# Refining a minibinder against a polyketide cyclase/dehydrase

The target is a polyketide cyclase/dehydrase.

Target sequence: MEQATSQIPASPDAIRHALLDALSLPEWNEAFLSIDGPARPTVGTPYALRVRPGFTGTLVYTVIEPDRVEMEWDVPGFHETGSWTLGPTGRVTHAFAQTGPLATVLRPAYRGIAAVRLDRLANRLAQLTRAA

Starting binder sequence: ILEFIERVLEELEEIKKKSSPEKQKEIQEIIEDFRPAKKELKYLIKKGLASKKMLDAIEDVLSDRFDYLKDKLERN

All structures and effects on binding described here are computed predictions, not laboratory measurements.

## Design 1: F34Y

F34, on the binder's second helix, rests against target P108. Adding a hydroxyl to its ring leaves predicted affinity about the same, so the starting sequence remains the current lead.

Y34 still meets P108, which suggests that either aromatic ring suits the proline. Elsewhere, binder L41 gains contact with target V105, while binder D60 loses its salt bridge to target R52.

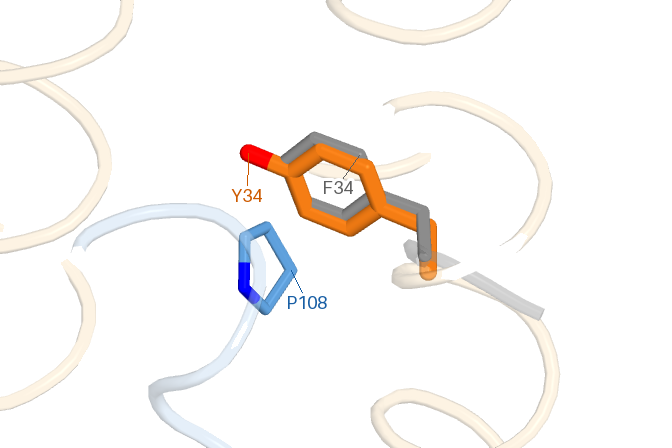
F34Y beside target P108, with the old side chain in gray, the new one in orange and the target in blue. Dashes in these pictures mark polar contacts in a single prediction; some don't hold up in repeat predictions, and the text doesn't count them.

## Design 2: L41A

Binder L41, also on helix 2, only grazes target V105. Shortening it to alanine is predicted to improve binding, and this design becomes the current lead.

A41 is just as marginal to the interface. Binder V61 now reaches target P53, but packing is lost between binder E29 and I30 and target R111, and between binder I58 and target V105. The smaller side chain may let the helices settle differently.

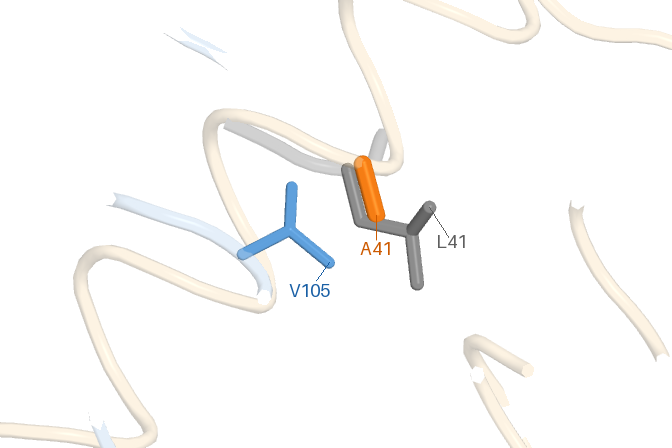
L41A near target V105.

## Design 3: A37T+L62M

Binder A37 on helix 2 lies against target V105 and P108, and binder L62 on helix 3 meets the same proline. The design ranks far lower than the current lead and is dropped.

The binder can no longer be placed reliably on the target. A branched threonine or a longer methionine could disturb the fit around P108, but their effects cannot be separated.

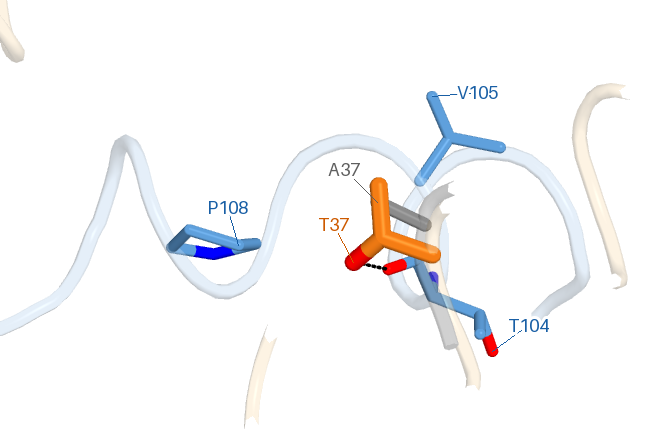
A37T with target T104, V105 and P108.

## Design 4: A37M+L62F

The same two binder residues facing target P108 now receive larger hydrophobic side chains. Predicted affinity is much lower, and the current lead stands.

Again, no dependable binding arrangement emerges. One plausible reading is that this part of the interface has little room for extra bulk, even when that bulk is nonpolar.

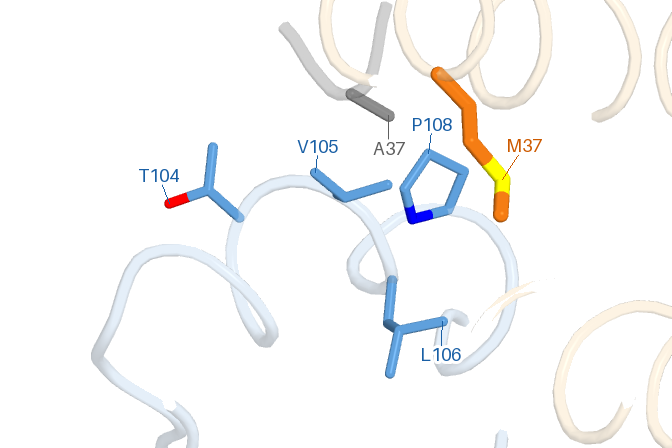
A37M with target T104, V105, L106 and P108.

## Design 5: I30R+L62A

Binder I30 on helix 2 brushes target R111, while binder L62 sits against target P108. Together, the mutations are predicted to impair binding severely, so neither is kept.

The modelled complex is too uncertain to reveal new contacts. An arginine near R111 might be repelled by the like charge, and alanine might leave a hollow where the leucine was.

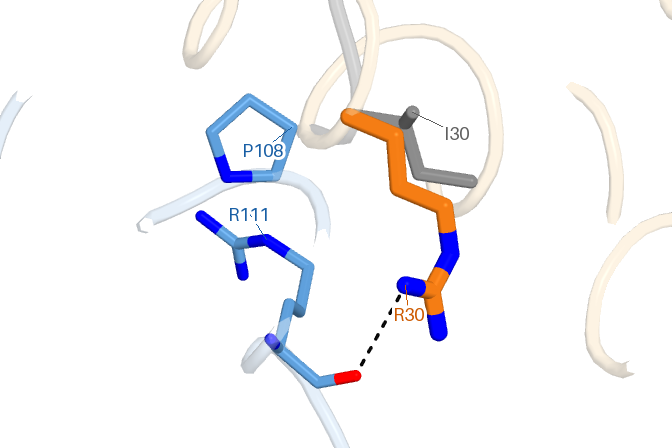
I30R near target P108 and R111.

## Design 6: I1F+E29Y+V61E

At the binder's N-terminus, I1 skims target V105. Binder E29 on helix 2 forms a salt bridge with target R111, and binder V61 on helix 3 contacts target P53 and L106. This combination ranks lower and is set aside.

Binder F1 and I58 now pack against V105, but Y29 hardly reaches R111, and E61 trades its nonpolar partners for target R52. Losing the salt bridge and the valine's contacts probably outweighs the gains.

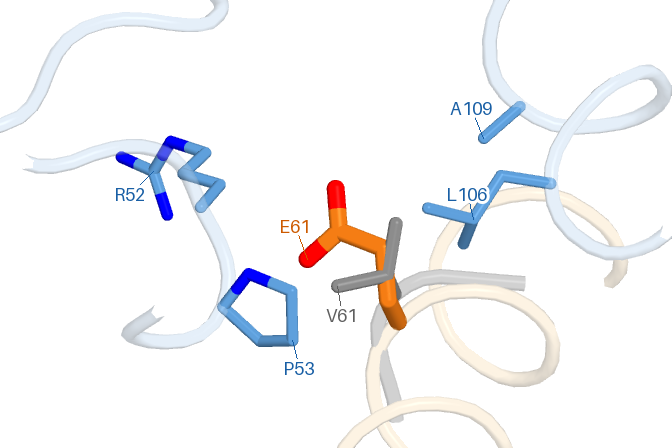
V61E among target R52, P53, L106 and A109.

## Design 7: V61M+R65L

Binder V61 touches target P53 and L106. One turn along helix 3, R65 lies against target A109 and hydrogen bonds to the backbone of target R111. The result is a far lower predicted affinity, leaving the current lead in place.

M61 keeps the valine's partners, and L65 contacts target P108 and A109. Leucine's side chain cannot donate a hydrogen bond, however, so the missing backbone link is a likely cause, though M61 may contribute.

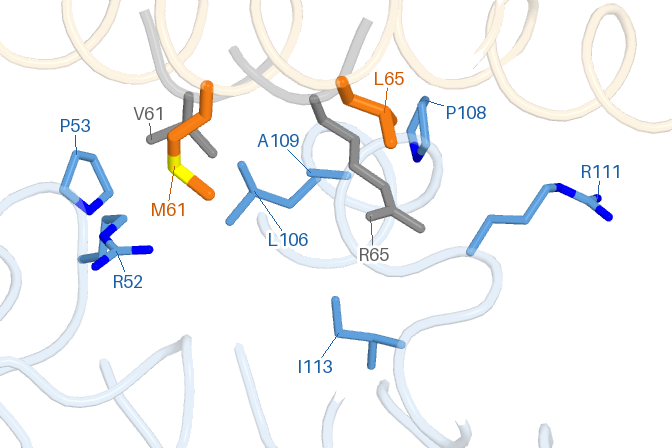
V61M+R65L with target residues including P53, L106, A109 and R111.

## Design 8: L44K+A57M

Binder L44 on helix 2 makes glancing contact with target V105, and binder A57 on helix 3 sits against target P53. The pair ranks much lower and is discarded.

The prediction does not settle on a trustworthy pose. Methionine may crowd P53, or lysine may bring a charge into nonpolar surroundings, but there are no reliable contacts to test either idea.

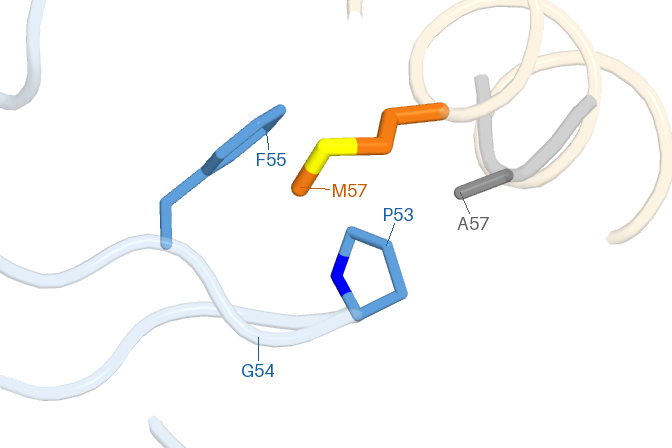
A57M beside target P53, G54 and F55.

## Design 9: R65K

Binder R65, which contacts target A109 and bonds to the backbone of target R111, becomes the other long, basic residue. Predicted affinity is essentially unchanged, and the current lead keeps its arginine.

K65 preserves both interactions. Set beside design 7, this supports the idea that the position needs a hydrogen bond donor with a long reach.

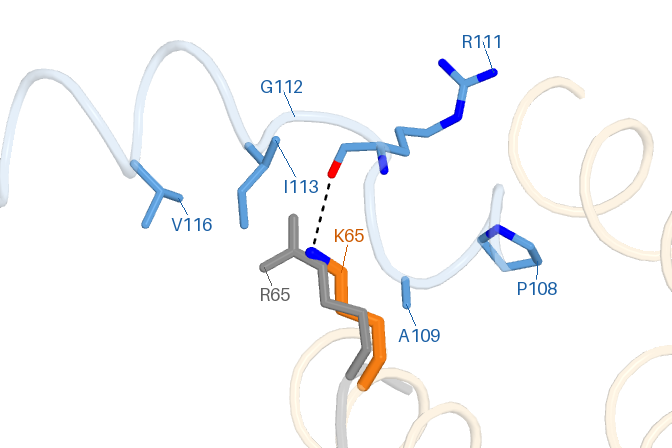
R65K with target A109, R111 and their neighbors.

## Design 10: F34Y+E40M

Binder F34 touches target P108, while E40, farther along helix 2, lies across target P101, T104 and V105. These mutations are predicted to improve binding, and both enter the current lead.

Y34 and M40 keep the same partners as their predecessors. Since F34Y alone makes little difference in design 1, E40M is the likelier contributor. Methionine can cover this largely nonpolar patch without the cost of partly burying a charge.

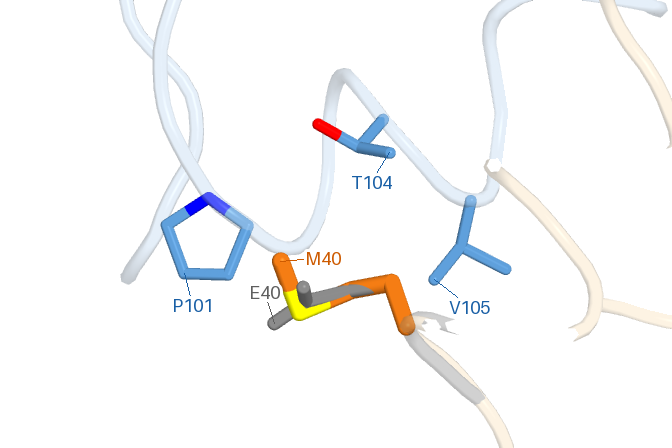
E40M against target P101, T104 and V105.

## Design 11: E29D+M40W

Binder E29 holds target R111 through a salt bridge and a backbone hydrogen bond, and binder M40 covers target P101, T104 and V105. The design ranks lower than the current lead and is not retained.

D29 keeps the hydrogen bond but loses the salt bridge. W40 misses V105, and binder I58 loses target L106. Aspartate may be too short, and tryptophan too bulky and rigid to follow the surface.

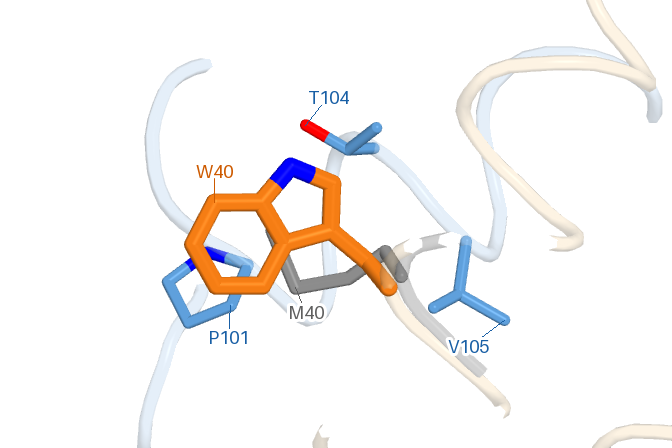
M40W against target P101, T104 and V105.

## Design 12: L62V+R65K

In the current lead, L62 nestles among target L106, P108 and A109, while binder R65 contacts A109 and bonds to the target's R111 backbone. Predicted affinity is far lower with these mutations, and both are dropped.

V62 only skims its surroundings, and K65 touches A109 without making the hydrogen bond. Because R65K alone is tolerated in design 9, suspicion falls on the shorter valine, or on its pairing with lysine.

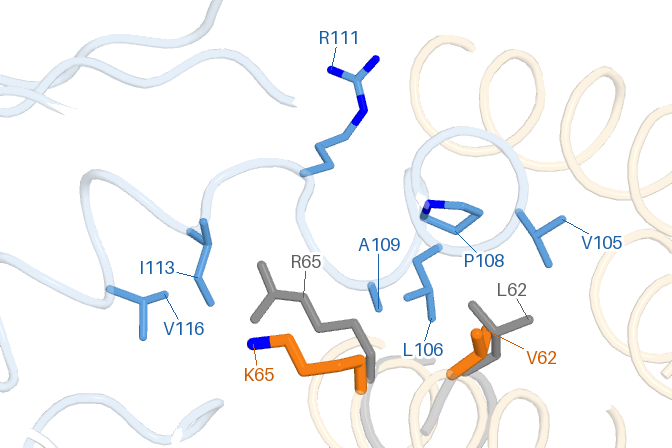
L62V+R65K with target residues including L106, P108, A109 and R111.

## Design 13: Y34L+L44Y+L62M

Binder Y34 rests on target P108, binder L44 lightly touches target P101 and V105, and binder L62 contacts target L106, P108 and A109. The trio is predicted to impair binding greatly, so the current lead stays.

L34 keeps P108, while Y44 meets P101 and bonds to the backbone of target L102. M62 exchanges P108 for V105. Binder F66 and Y68 gain contacts, but binder I58 and V61 lose L106, and binder E29 loses its backbone hydrogen bond with target R111. The added contacts apparently cannot make up for rearranged central packing.

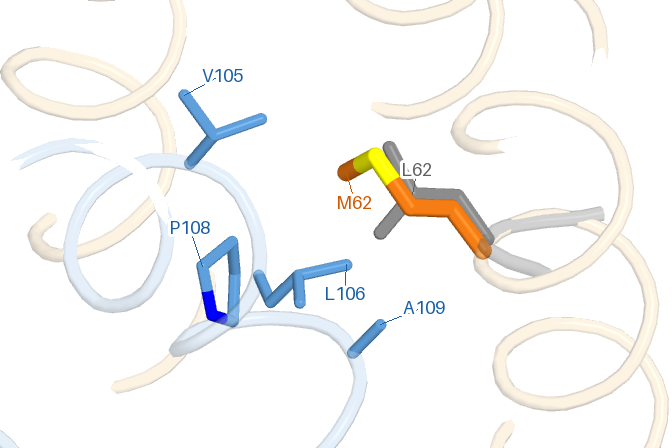
L62M among target V105, L106, P108 and A109.

## Design 14: E26I+I30N+D64E

On binder helix 2, E26 has no consistent target partner and I30 just reaches target R111. On helix 3, D64 forms a salt bridge with target R52. This design ranks higher and becomes the current lead.

I26 and N30 remain peripheral, and E64 keeps the salt bridge. Binder E29 swaps its backbone hydrogen bond with R111 for packing, and binder V61 loses target L106. Glutamate's extra reach might help, but the contacts do not clearly explain the gain.

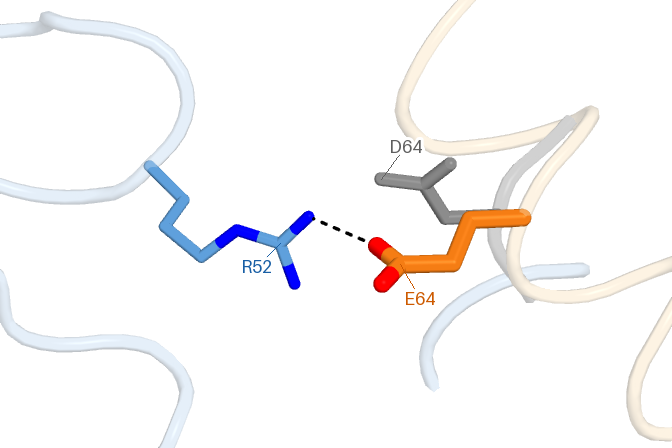
D64E beside target R52.

## Design 15: I15L+A37S

Binder I15 on helix 1 makes no lasting contact with the target, whereas binder A37 fits against target V105 and P108. The design ranks about level with the current lead, which is retained.

L15 stays out of the interface. S37 keeps alanine's contacts and adds a hydrogen bond to the V105 backbone, a gain perhaps offset by the cost of stripping water from its hydroxyl.

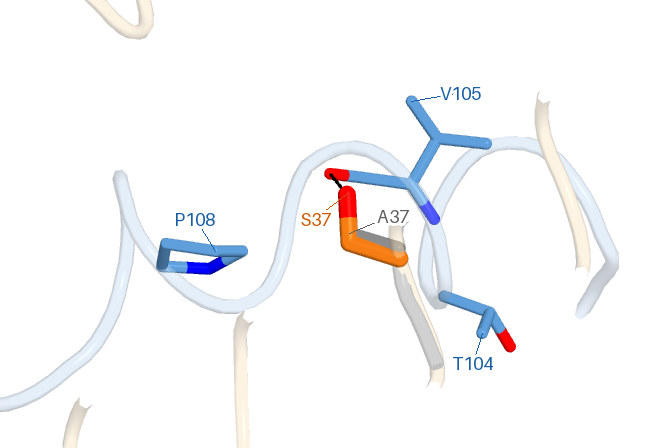
A37S with target T104, V105 and P108.

## Design 16: V61I

Binder V61, now touching target P53, is lengthened by one carbon. Predicted affinity stays about the same, and valine is kept.

I61 contacts target R52 as well as P53, and binder L62 gains target A109. The site seems to accept a slightly larger branched side chain without rewarding it.

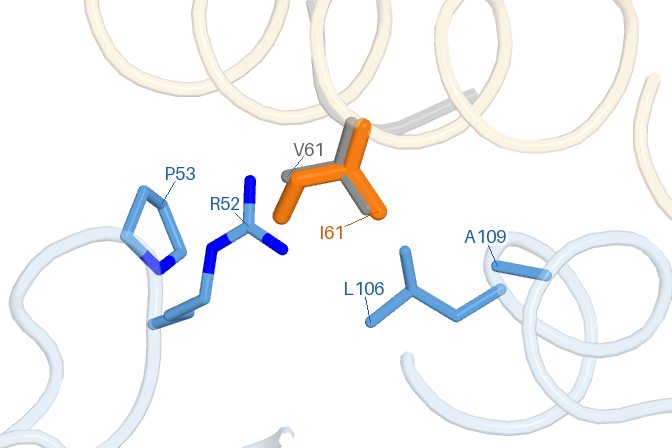
V61I among target R52, P53, L106 and A109.

## Design 17: P36G+A57G

Binder P36 in helix 2 grazes target T104, and binder A57 leans on target P53. With glycine at both positions, predicted affinity is higher, making this the current lead.

G36 and G57 have only faint contact with those partners, but binder I58, V61 and L62 gain packing against target V105, R52 and A109, respectively. Removing the proline ring, the methyl group or both may let the helices seat more closely.

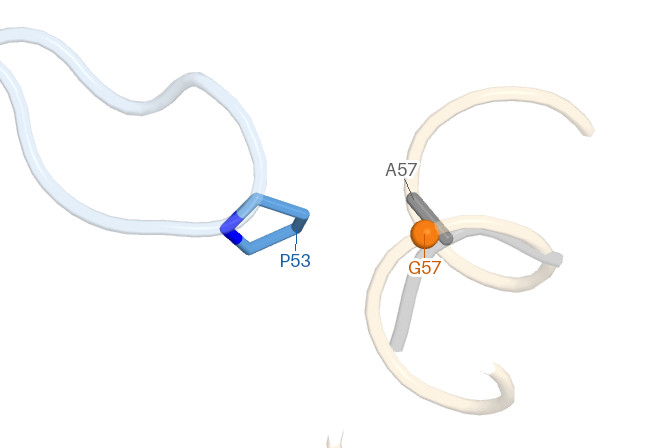
A57G beside target P53.

## Design 18: M40N+R65M

Binder M40 spans target P101, T104 and V105. Binder R65 rests on target A109 and hydrogen bonds to the target backbone at A109 and R111. The design ranks far lower, and neither mutation is carried forward.

N40 retains only T104, M65 touches A109 without hydrogen bonding, and binder I58 loses V105. Reduced nonpolar coverage and the lost backbone bonds are both plausible causes.

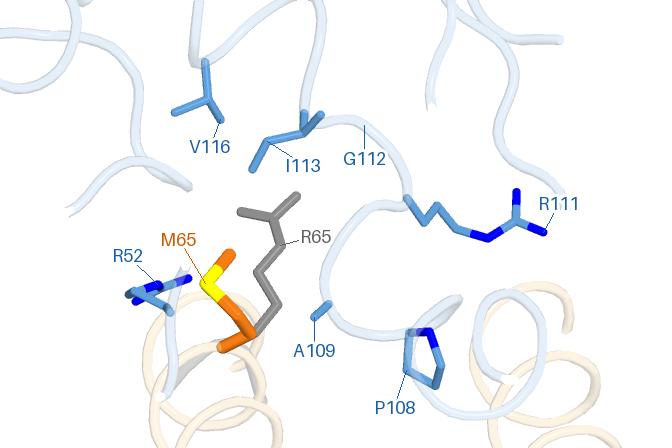
R65M with target A109, R111 and surrounding residues.

## Design 19: A37S

Binder A37, still against target V105 and P108, becomes serine, this time on its own. The mutation is predicted to leave binding largely unchanged, and the current lead keeps alanine.

S37 again preserves the packing and bonds to the V105 backbone. Serine appears small enough to fit, but an extra hydrogen bond need not raise predicted affinity when it replaces bonds to water.

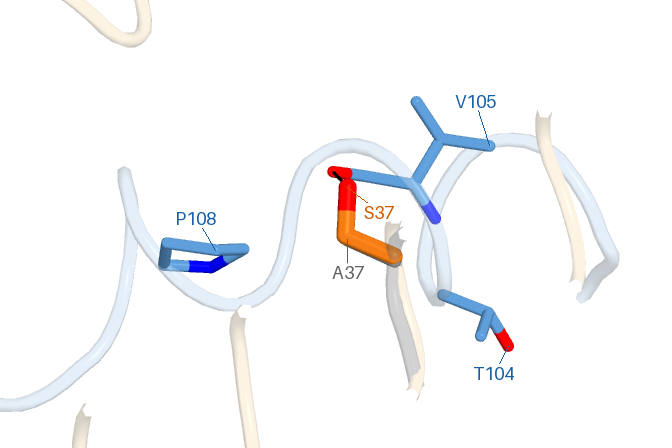
A37S beside target T104, V105 and P108.

## The final design and what the target favors

The best overall is design 17, which ranks far higher than the starting binder and has a confidently predicted interface. It carries E26I+I30N+F34Y+P36G+E40M+L41A+A57G+D64E.

Final binder sequence: ILEFIERVLEELEEIKKKSSPEKQKIIQENIEDYRGAKKMAKYLIKKGLASKKMLDGIEDVLSERFDYLKDKLERN

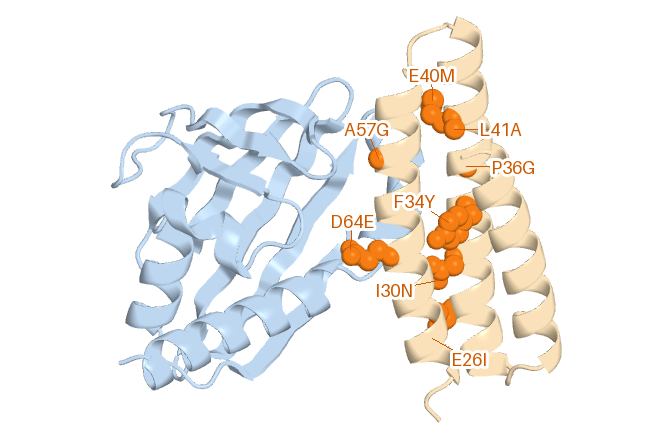
The final complex, with the target in pale blue, the binder in pale orange and side chains that differ from the start as orange spheres.

The predictions favor a closely fitted nonpolar face on binder helices 2 and 3. On helix 2, that means phenylalanine or tyrosine at 34 against target P108, alanine or serine at 37 against target V105 and P108, and a flexible methionine at 40 across target P101, T104 and V105. On helix 3, M54 and I58 cover target F55, with I58 also reaching target L102, V105 and L106. Valine or isoleucine at binder position 61 suits target R52 and P53, and leucine at 62 fits target L106, P108 and A109. Small residues at binder positions 36, 41 and 57 accompany higher predicted affinity, although only L41A is tested alone.

Around this face, the favored designs place acidic binder residues opposite target arginines: E29 and D33 at R111, and E64 at R52. They also keep a long hydrogen bond donor at binder position 65, where arginine reaches the target backbone at A109 and R111 and lysine is tolerated as a single mutation.

The predictions disfavor designs that replace binder L62, put something larger than serine at 37, remove the donor at 65 or break the salt bridge at 29. The same goes for tryptophan or asparagine at 40, glutamate at 61, and L44K+A57M. These warnings all come from combined mutations, so each marks a likely risk without proving a single cause.